# Minibinder variants against a Halothiobacillus methyltransferase

The target is methylated-DNA--[protein]-cysteine S-methyltransferase from Halothiobacillus.

Target sequence: MLQQKQNATITYTGVETPIGLVFAAFSRGALYRISSGTETEFLQNISPTAGEVPIRADSILNDYARQILAVFTGDTPAHLPLYLETLTPFQQKVLNMTAKIPRGQVRSYGWIAQAIGSPNAHRAVGTALAQNPLPFVIPCHRVVRADGQLGSYSGGGTAVKARLLTLEEVPVAQAAGKFIVPKPFEPIYQP

Starting binder: SKEEEKLDAFLLNFATALVLTIINAKEYGMKPNDDFEDVVRLGVDNGSRYFPGFSRKEIRRRFVKILKKVKKENQ

Here is the predicted structure of the unmutated complex.
């Protein structure tokens, strides 16, 4: 495993997507951070870890922007090199399993915990998903509570999570101010 | 001159980021826009934004020289 230098210069681009404006940052050509919202919010969130001032490079990052848009449209699965080397082994297990959830499907936190061999670790799974540096691309929005409630979403809040699931044709109902995926929604035995 | 040193440091950082981004993207099989004039325009636009005391012509001259050096060093 190659250790990347902490002072690598960060480039970034903005992408218009079906959920609004998304910003993505790259370290040595691999996707380092991604989030929805304003450019100012994005830069504030990545500046402490970037080492140097991030550089906007839309024209050079055009193919990356196209691949990011494909994540949202579902026409072709995005193939983006990902920078995940700073994650703990547990976080990597959680995110790797989450990446396998097909578009249009959801799983519970408990399902993920069972699938990675840690069946009692549903709270730790939730923490690992909340710390996902690459929402949308690693589809943590596809992980919901066992009762179907969406829960929180670090990629832009519960409403954004609901919009993403709706975009992916997952049924989402709204009752009593909560977003809920109706049961049944997940297979019983995995892997 | 401190301002010239700051401009050159900025332009060096910028050129390095762009060249490495292009090289790494190609290694991953991506198709980055590596058109010379588009890369130069990015450097001039950003240099002019942060260093308004220098003309775009002077920033271009410095950036092109730095960019060529960085490209050679990363071949």
């Amino acid at each position: 495993m190659l250790q990347q230098k902490q002072n690598a210069t960060i480039t970034y681009t903005g992408v218009e997507t079906p959920i609004g404006l998304v910003f993505a940052a790259f370290s040595r050509g691999a996707l380092y951070r991604i989030s929805s919202g304003t450019e100012t919010e994005f830069l504030q969130n990545i500046s402490p870890t970037a080492g140097e001032v991030p550089i906007r490079a839309d024209s050079i990052l055009n193919d990356y922007a196209r691949q990011i848009l494909a994540v949202f449209t579902g026409d072709t699965p995005a193939h983006l090199p990902l920078y995940l080397e700073t994650l703990t082994p547990f976080q990597q297990k959680v995110l790797n399993m989450t990446a396998k959830i097909p578009r249009g499907q959801v799983r519970s936190y408990g399902w993920i915990a069972q699938a990675i061999g840690s069946p009692n670790a549903h709270r730790a799974v939730g923490t690992a998903l909340a710390q996902n540096p690459l929402p949308f691309v690693i589809p943590c929005h596809r992980v919901v509570r066992a009762d179907g409630q969406l829960g929180s979403y670090s990629g832009g809040g519960t409403a954004v999570k609901a919009r993403l699931l709706t975009l992916e044709e997952v049924p989402v109902a709204q009752a009593a101010g909560k977003f809920i995926v109706p049961k049944p929604f997940e297979p019983i035995y995995q892997p | 001159s401190k301002e010239e040193e700051k401009l050159d440091a900025f332009l060096l950082n910028f050129a390095t980021a762009l060249v490495l981004t292009i090289i790494n993207a190609k290694e991953y099989g991506m198709k980055p826009n590596d058109d010379f004039e588009d890369v130069v325009r990015l450097g001039v636009d950003n240099g002019s934004r942060y260093f308004p005391g220098f003309s775009r012509k002077e920033i271009r001259r410095r950036f092109v020289k730095i960019l060529k050096k960085v490209k050679k060093e990363n071949q």

All structures and binding changes described here are computed predictions, not laboratory measurements.

## L42H

Binder L42, in helix 2, rests against target A57 and I60. Histidine is predicted to be tolerated, and the starting design remains the running best. H42 keeps both contacts and hydrogen-bonds to the target's S59 backbone, suggesting that this position accepts some polarity without profiting from it.

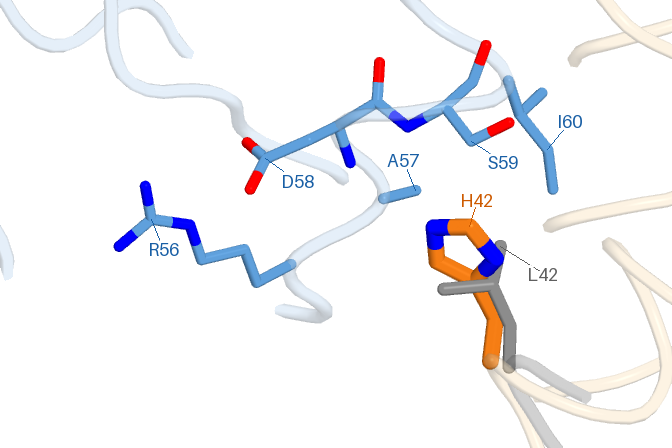
L42H near target A57, S59 and I60, with the old side chain gray, the new one orange and target residues blue. Here and below, any dashes link polar atoms that lie close in one sampled model; the discussion ignores those that don't recur across predictions.

## A25Y

In helix 1, binder A25 touches target Y64. The calculation strongly disfavors tyrosine. Y25 also reaches target L61, but the binder's loop loses its contact with target Q67 and its hydrogen bonds to N62 and D63. The ring probably needs more room than is available, displacing the loop.

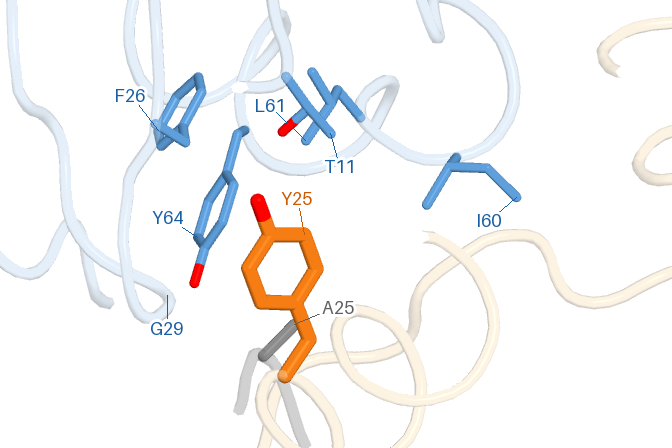
A25Y beside target L61 and Y64.

## T21W

Binder T21, in helix 1, only grazes target T11, I60 and L61. Predicted affinity decreases with tryptophan. W21 lies against target G29, I60, L61 and Y64, while binder I22 leaves target I60 and the loop contacts shift. So large a ring may gain its contacts at its neighbors' expense.

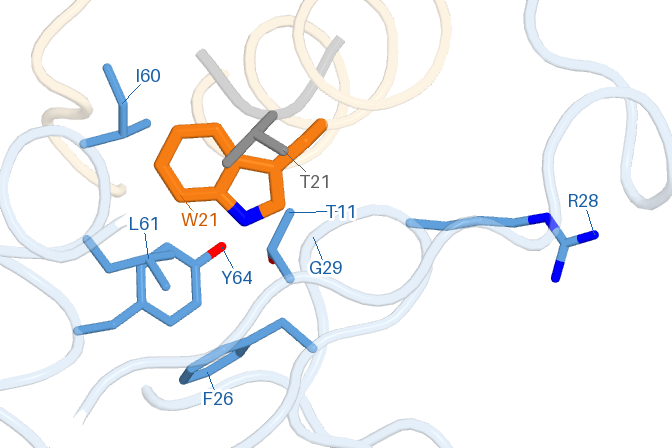
T21W among target G29, I60, L61 and Y64.

## A17L + L18F

These helix 1 neighbors contact target T9 and I60, respectively. The variant comes out far behind in the prediction. Both new side chains reach target I55, and L17 adds target T11, but binder N24 and M30 separate from target R28 and Q67. The added bulk may shift the helix, though neither substitution can be blamed individually.

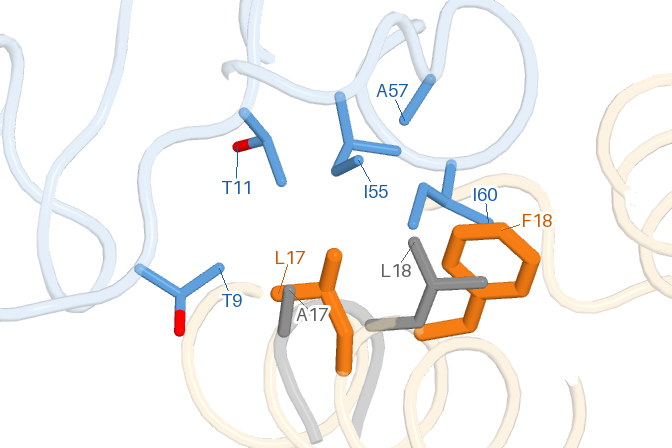
A17L + L18F facing target T9, T11, I55 and I60.

## N24G

Binder N24, in helix 1, leans on target R28 and hydrogen-bonds to its backbone. Glycine is favored by the calculation, and this variant becomes the running best. G24 hardly meets the target, but binder T21 now touches and hydrogen-bonds to target T11, and binder Y28 reaches target A30. Removing the side chain plausibly lets the helix settle more snugly, outweighing the lost bond to R28.

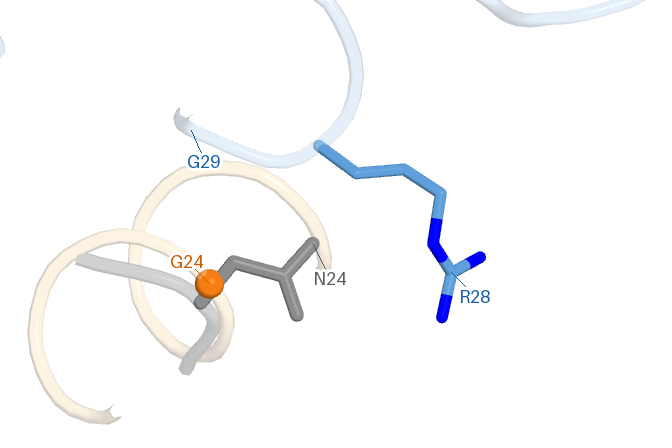
N24G opposite target R28 and G29.

## M30L + K31H

In the binder's loop, M30 contacts target D63, Y64 and P81, while K31 touches D63 and bonds to it through its own backbone. The pair is predicted to be highly damaging. L30 exchanges target P81 for Q67 and H79, H31 keeps only the backbone bond, and binder T21 and Y28 lose packing. The flexible original side chains may fit better than a branch and a ring, but their effects are not separated.

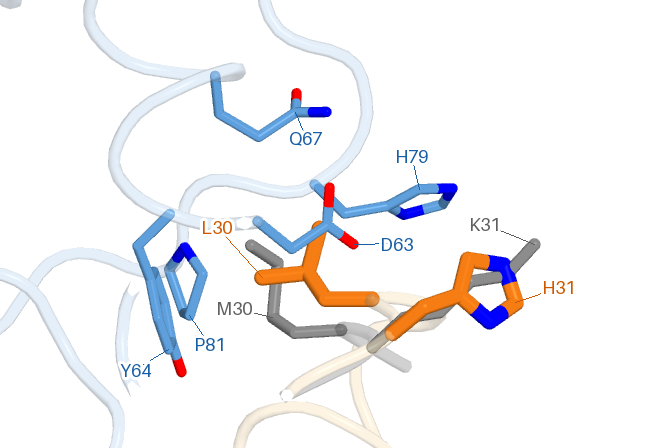
M30L + K31H near target D63, Y64, Q67, H79 and P81.

## T21V + L67Y

Binder T21 touches and hydrogen-bonds to target T11, whereas binder L67, in helix 3, has no lasting target contact. Predicted affinity increases, and both substitutions join the running best. V21 still meets T11, without the bond, and Y67 also makes no steady contact. A nonpolar group of threonine's size may suit this spot, but the contacts neither explain the gain nor assign it to one substitution.

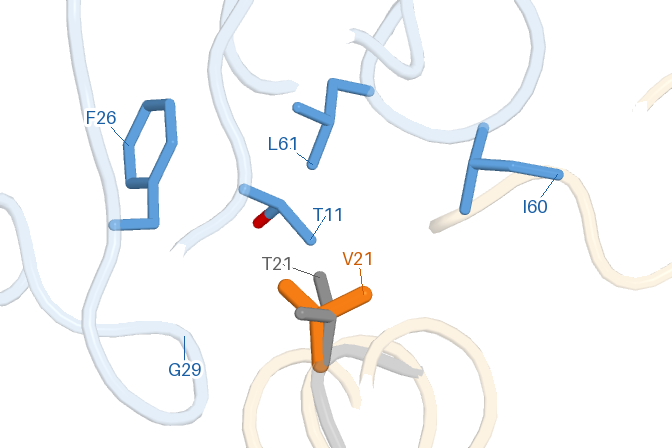
T21V beside target T11, I60 and L61.

## M30A + N33Q

Binder M30 spans target D63, Y64 and P81. Further along the loop, N33 touches target I60 and bonds to the backbones of S59 and I60. By the model, this variant is much less likely to bind than the running best. A30 retains only D63, and Q33 merely rests on S59. Lost packing, lost hydrogen bonds or both could be responsible.

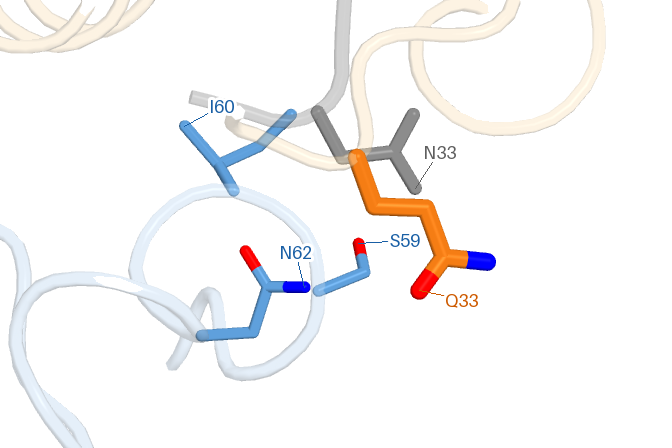
N33Q near target S59, I60 and N62.

## F14A

Binder F14, in helix 1, sits against target I55. Alanine comes out ahead in the prediction and is carried forward. A14 still touches I55, binder F10 gains target V53 and I55, and binder N13 packs against target E52, although binder N33 loses some contacts. Removing the ring seems to let this end of the helix approach the target loop.

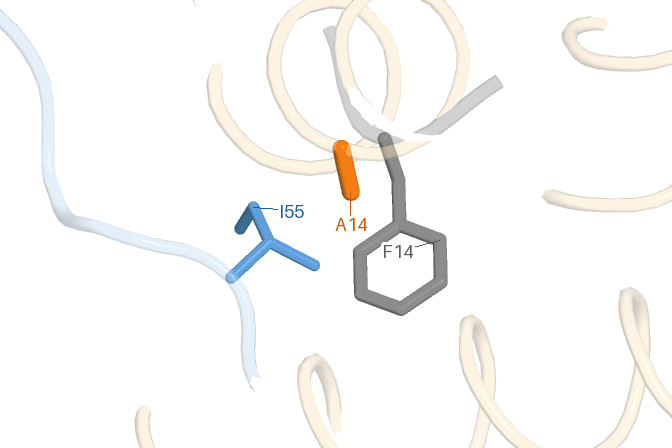
F14A against target I55.

## L18F

Binder L18 bridges target I55 and I60. Predicted affinity is about unchanged with phenylalanine, so leucine stays. F18 keeps both partners and adds target A57. This tolerance hints that the earlier A17L + L18F penalty arose from A17L or the combination, though the surrounding binder has since changed.

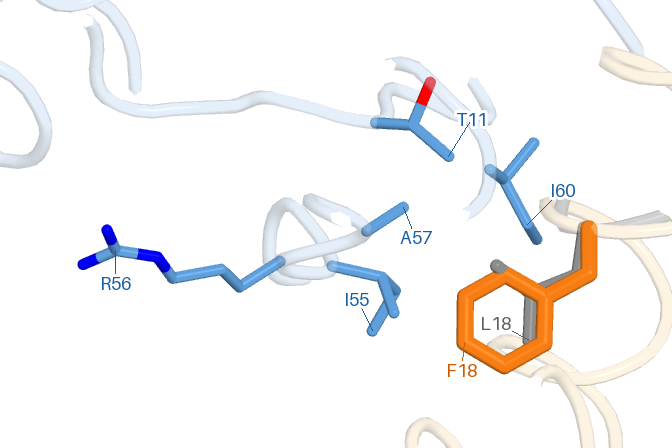
L18F facing target I55, A57 and I60.

## N13Q + Y28F

In helix 1, N13 touches target E52 and bonds to the V53 backbone, while binder Y28 covers target G29, A30 and P81. The prediction puts this variant level with the running best, which stands. Both replacements preserve these contacts, suggesting that the amide's exact reach and the tyrosine hydroxyl matter little.

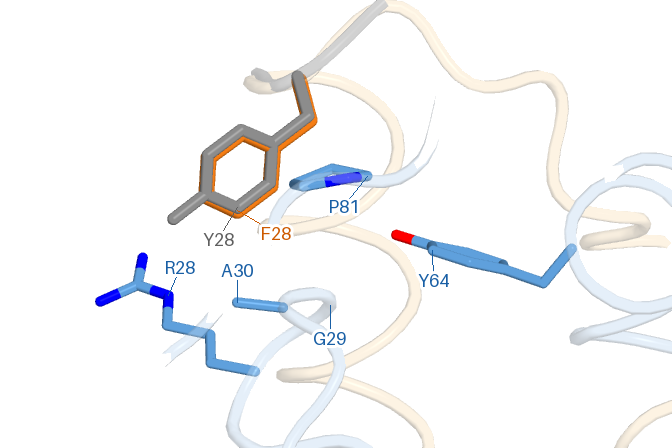
Y28F beside target G29, A30 and P81.

## K31H + N46F

Binder K31 contacts target D63, and binder N46, in helix 2, touches target I55 and bonds to the R56 backbone. The pair is disfavored by the calculation. H31 again keeps only its backbone bond. F46 spreads over target V53, P54 and I55 without the hydrogen bond, and binder F10 and A14 lose I55. The ring may crowd out helix 1, but K31H, present in both this and an earlier disfavored pair, could contribute.

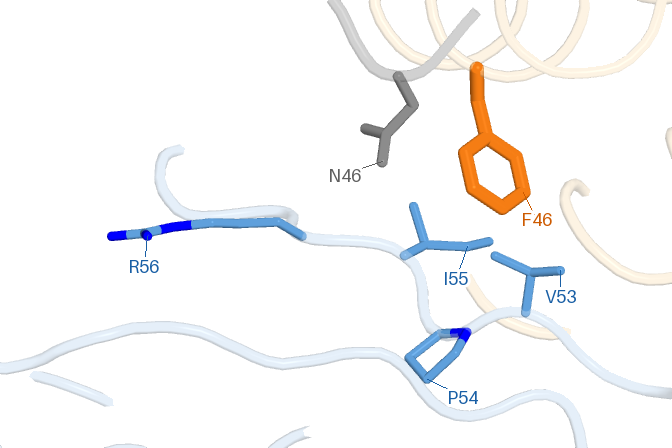
N46F along target V53, P54, I55 and R56.

## N13K

Binder N13 meets target E52 and the V53 backbone. The calculation has no clear preference for lysine or asparagine, so N13 is retained. K13 bonds to the target's G51 backbone instead, with no salt bridge to E52. One polar contact apparently stands in for another.

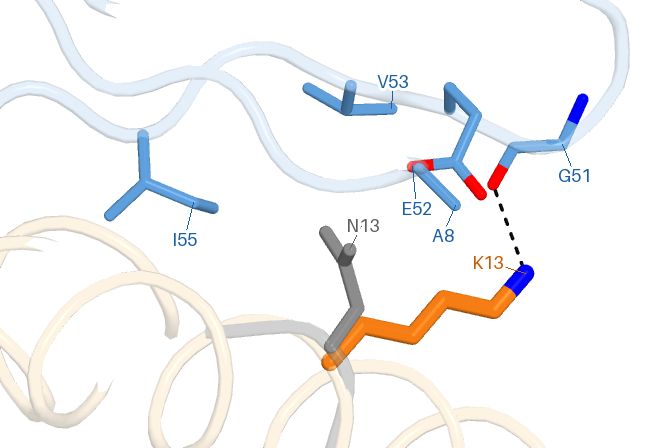
N13K near target G51, E52 and V53.

## N46E

Binder N46 engages target I55 and the R56 backbone. Glutamate is predicted to be tolerated, leaving the running best unchanged. E46 keeps the backbone bond and packs against R56 in place of I55. The hydrogen bond may matter more here than charge.

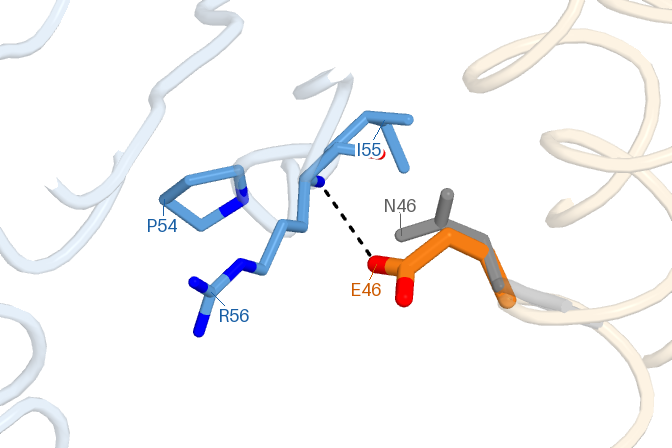
N46E beside target I55 and R56.

## V21H

Binder V21 rests on target T11. Histidine comes out neither ahead nor behind in the prediction, and valine is kept. H21 contacts target F26, G29, I60, L61 and Y64 and bonds to the G29 backbone, but binder M30 and K31 release target D63. Gains and losses appear to cancel for this ring, which is smaller than tryptophan's.

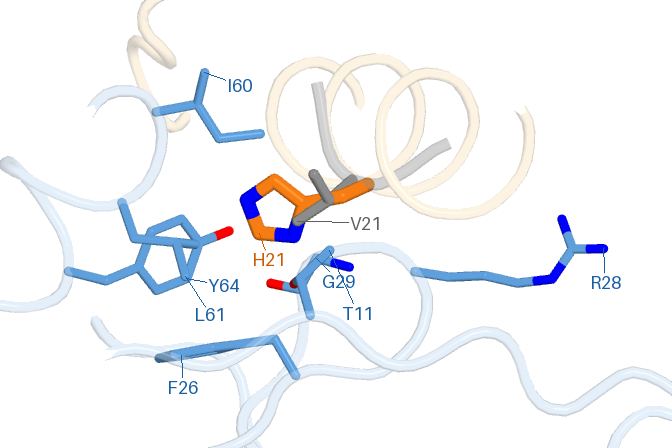
V21H among target F26, G29, I60, L61 and Y64.

## F14A + T21V + N24G + L67Y

The best design overall carries these four substitutions and comes out far ahead of the start in the prediction, with a confidently modelled interface.

Final sequence: SKEEEKLDAFLLNAATALVLVIIGAKEYGMKPNDDFEDVVRLGVDNGSRYFPGFSRKEIRRRFVKIYKKVKKENQ

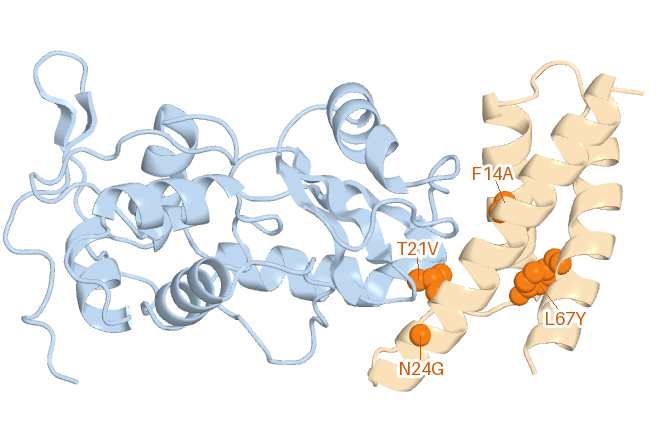
The final complex, with the target pale blue, the binder pale orange and the side chains that differ from the start as orange spheres.

The predictions favor a nonpolar binder face over target I55 and I60, supplied by F10, A14, A17, L18 and I22 in helix 1 and V39 and L42 in helix 2. They prefer small residues at binder positions 14, 24 and 25, and a compact valine suffices at 21, against target T11. An aromatic ring at 28 covers target G29, A30 and P81. The binder's loop fares best with M30, K31 and N33 retained, though these are changed only in pairs.

Around this core, the modelled binder uses polar side chains at 13 and 46 to bond to the target backbone, with some freedom of identity. Binder R49, never varied, hydrogen-bonds to target Y12 and forms a salt bridge with target E39.

The calculations argue against tyrosine at 25, tryptophan at 21, enlarging 17 and 18 together, and K31H + N46F. On this target, they favor side chains that leave their neighbors room to make contact over bulky ones that reach more of the surface themselves.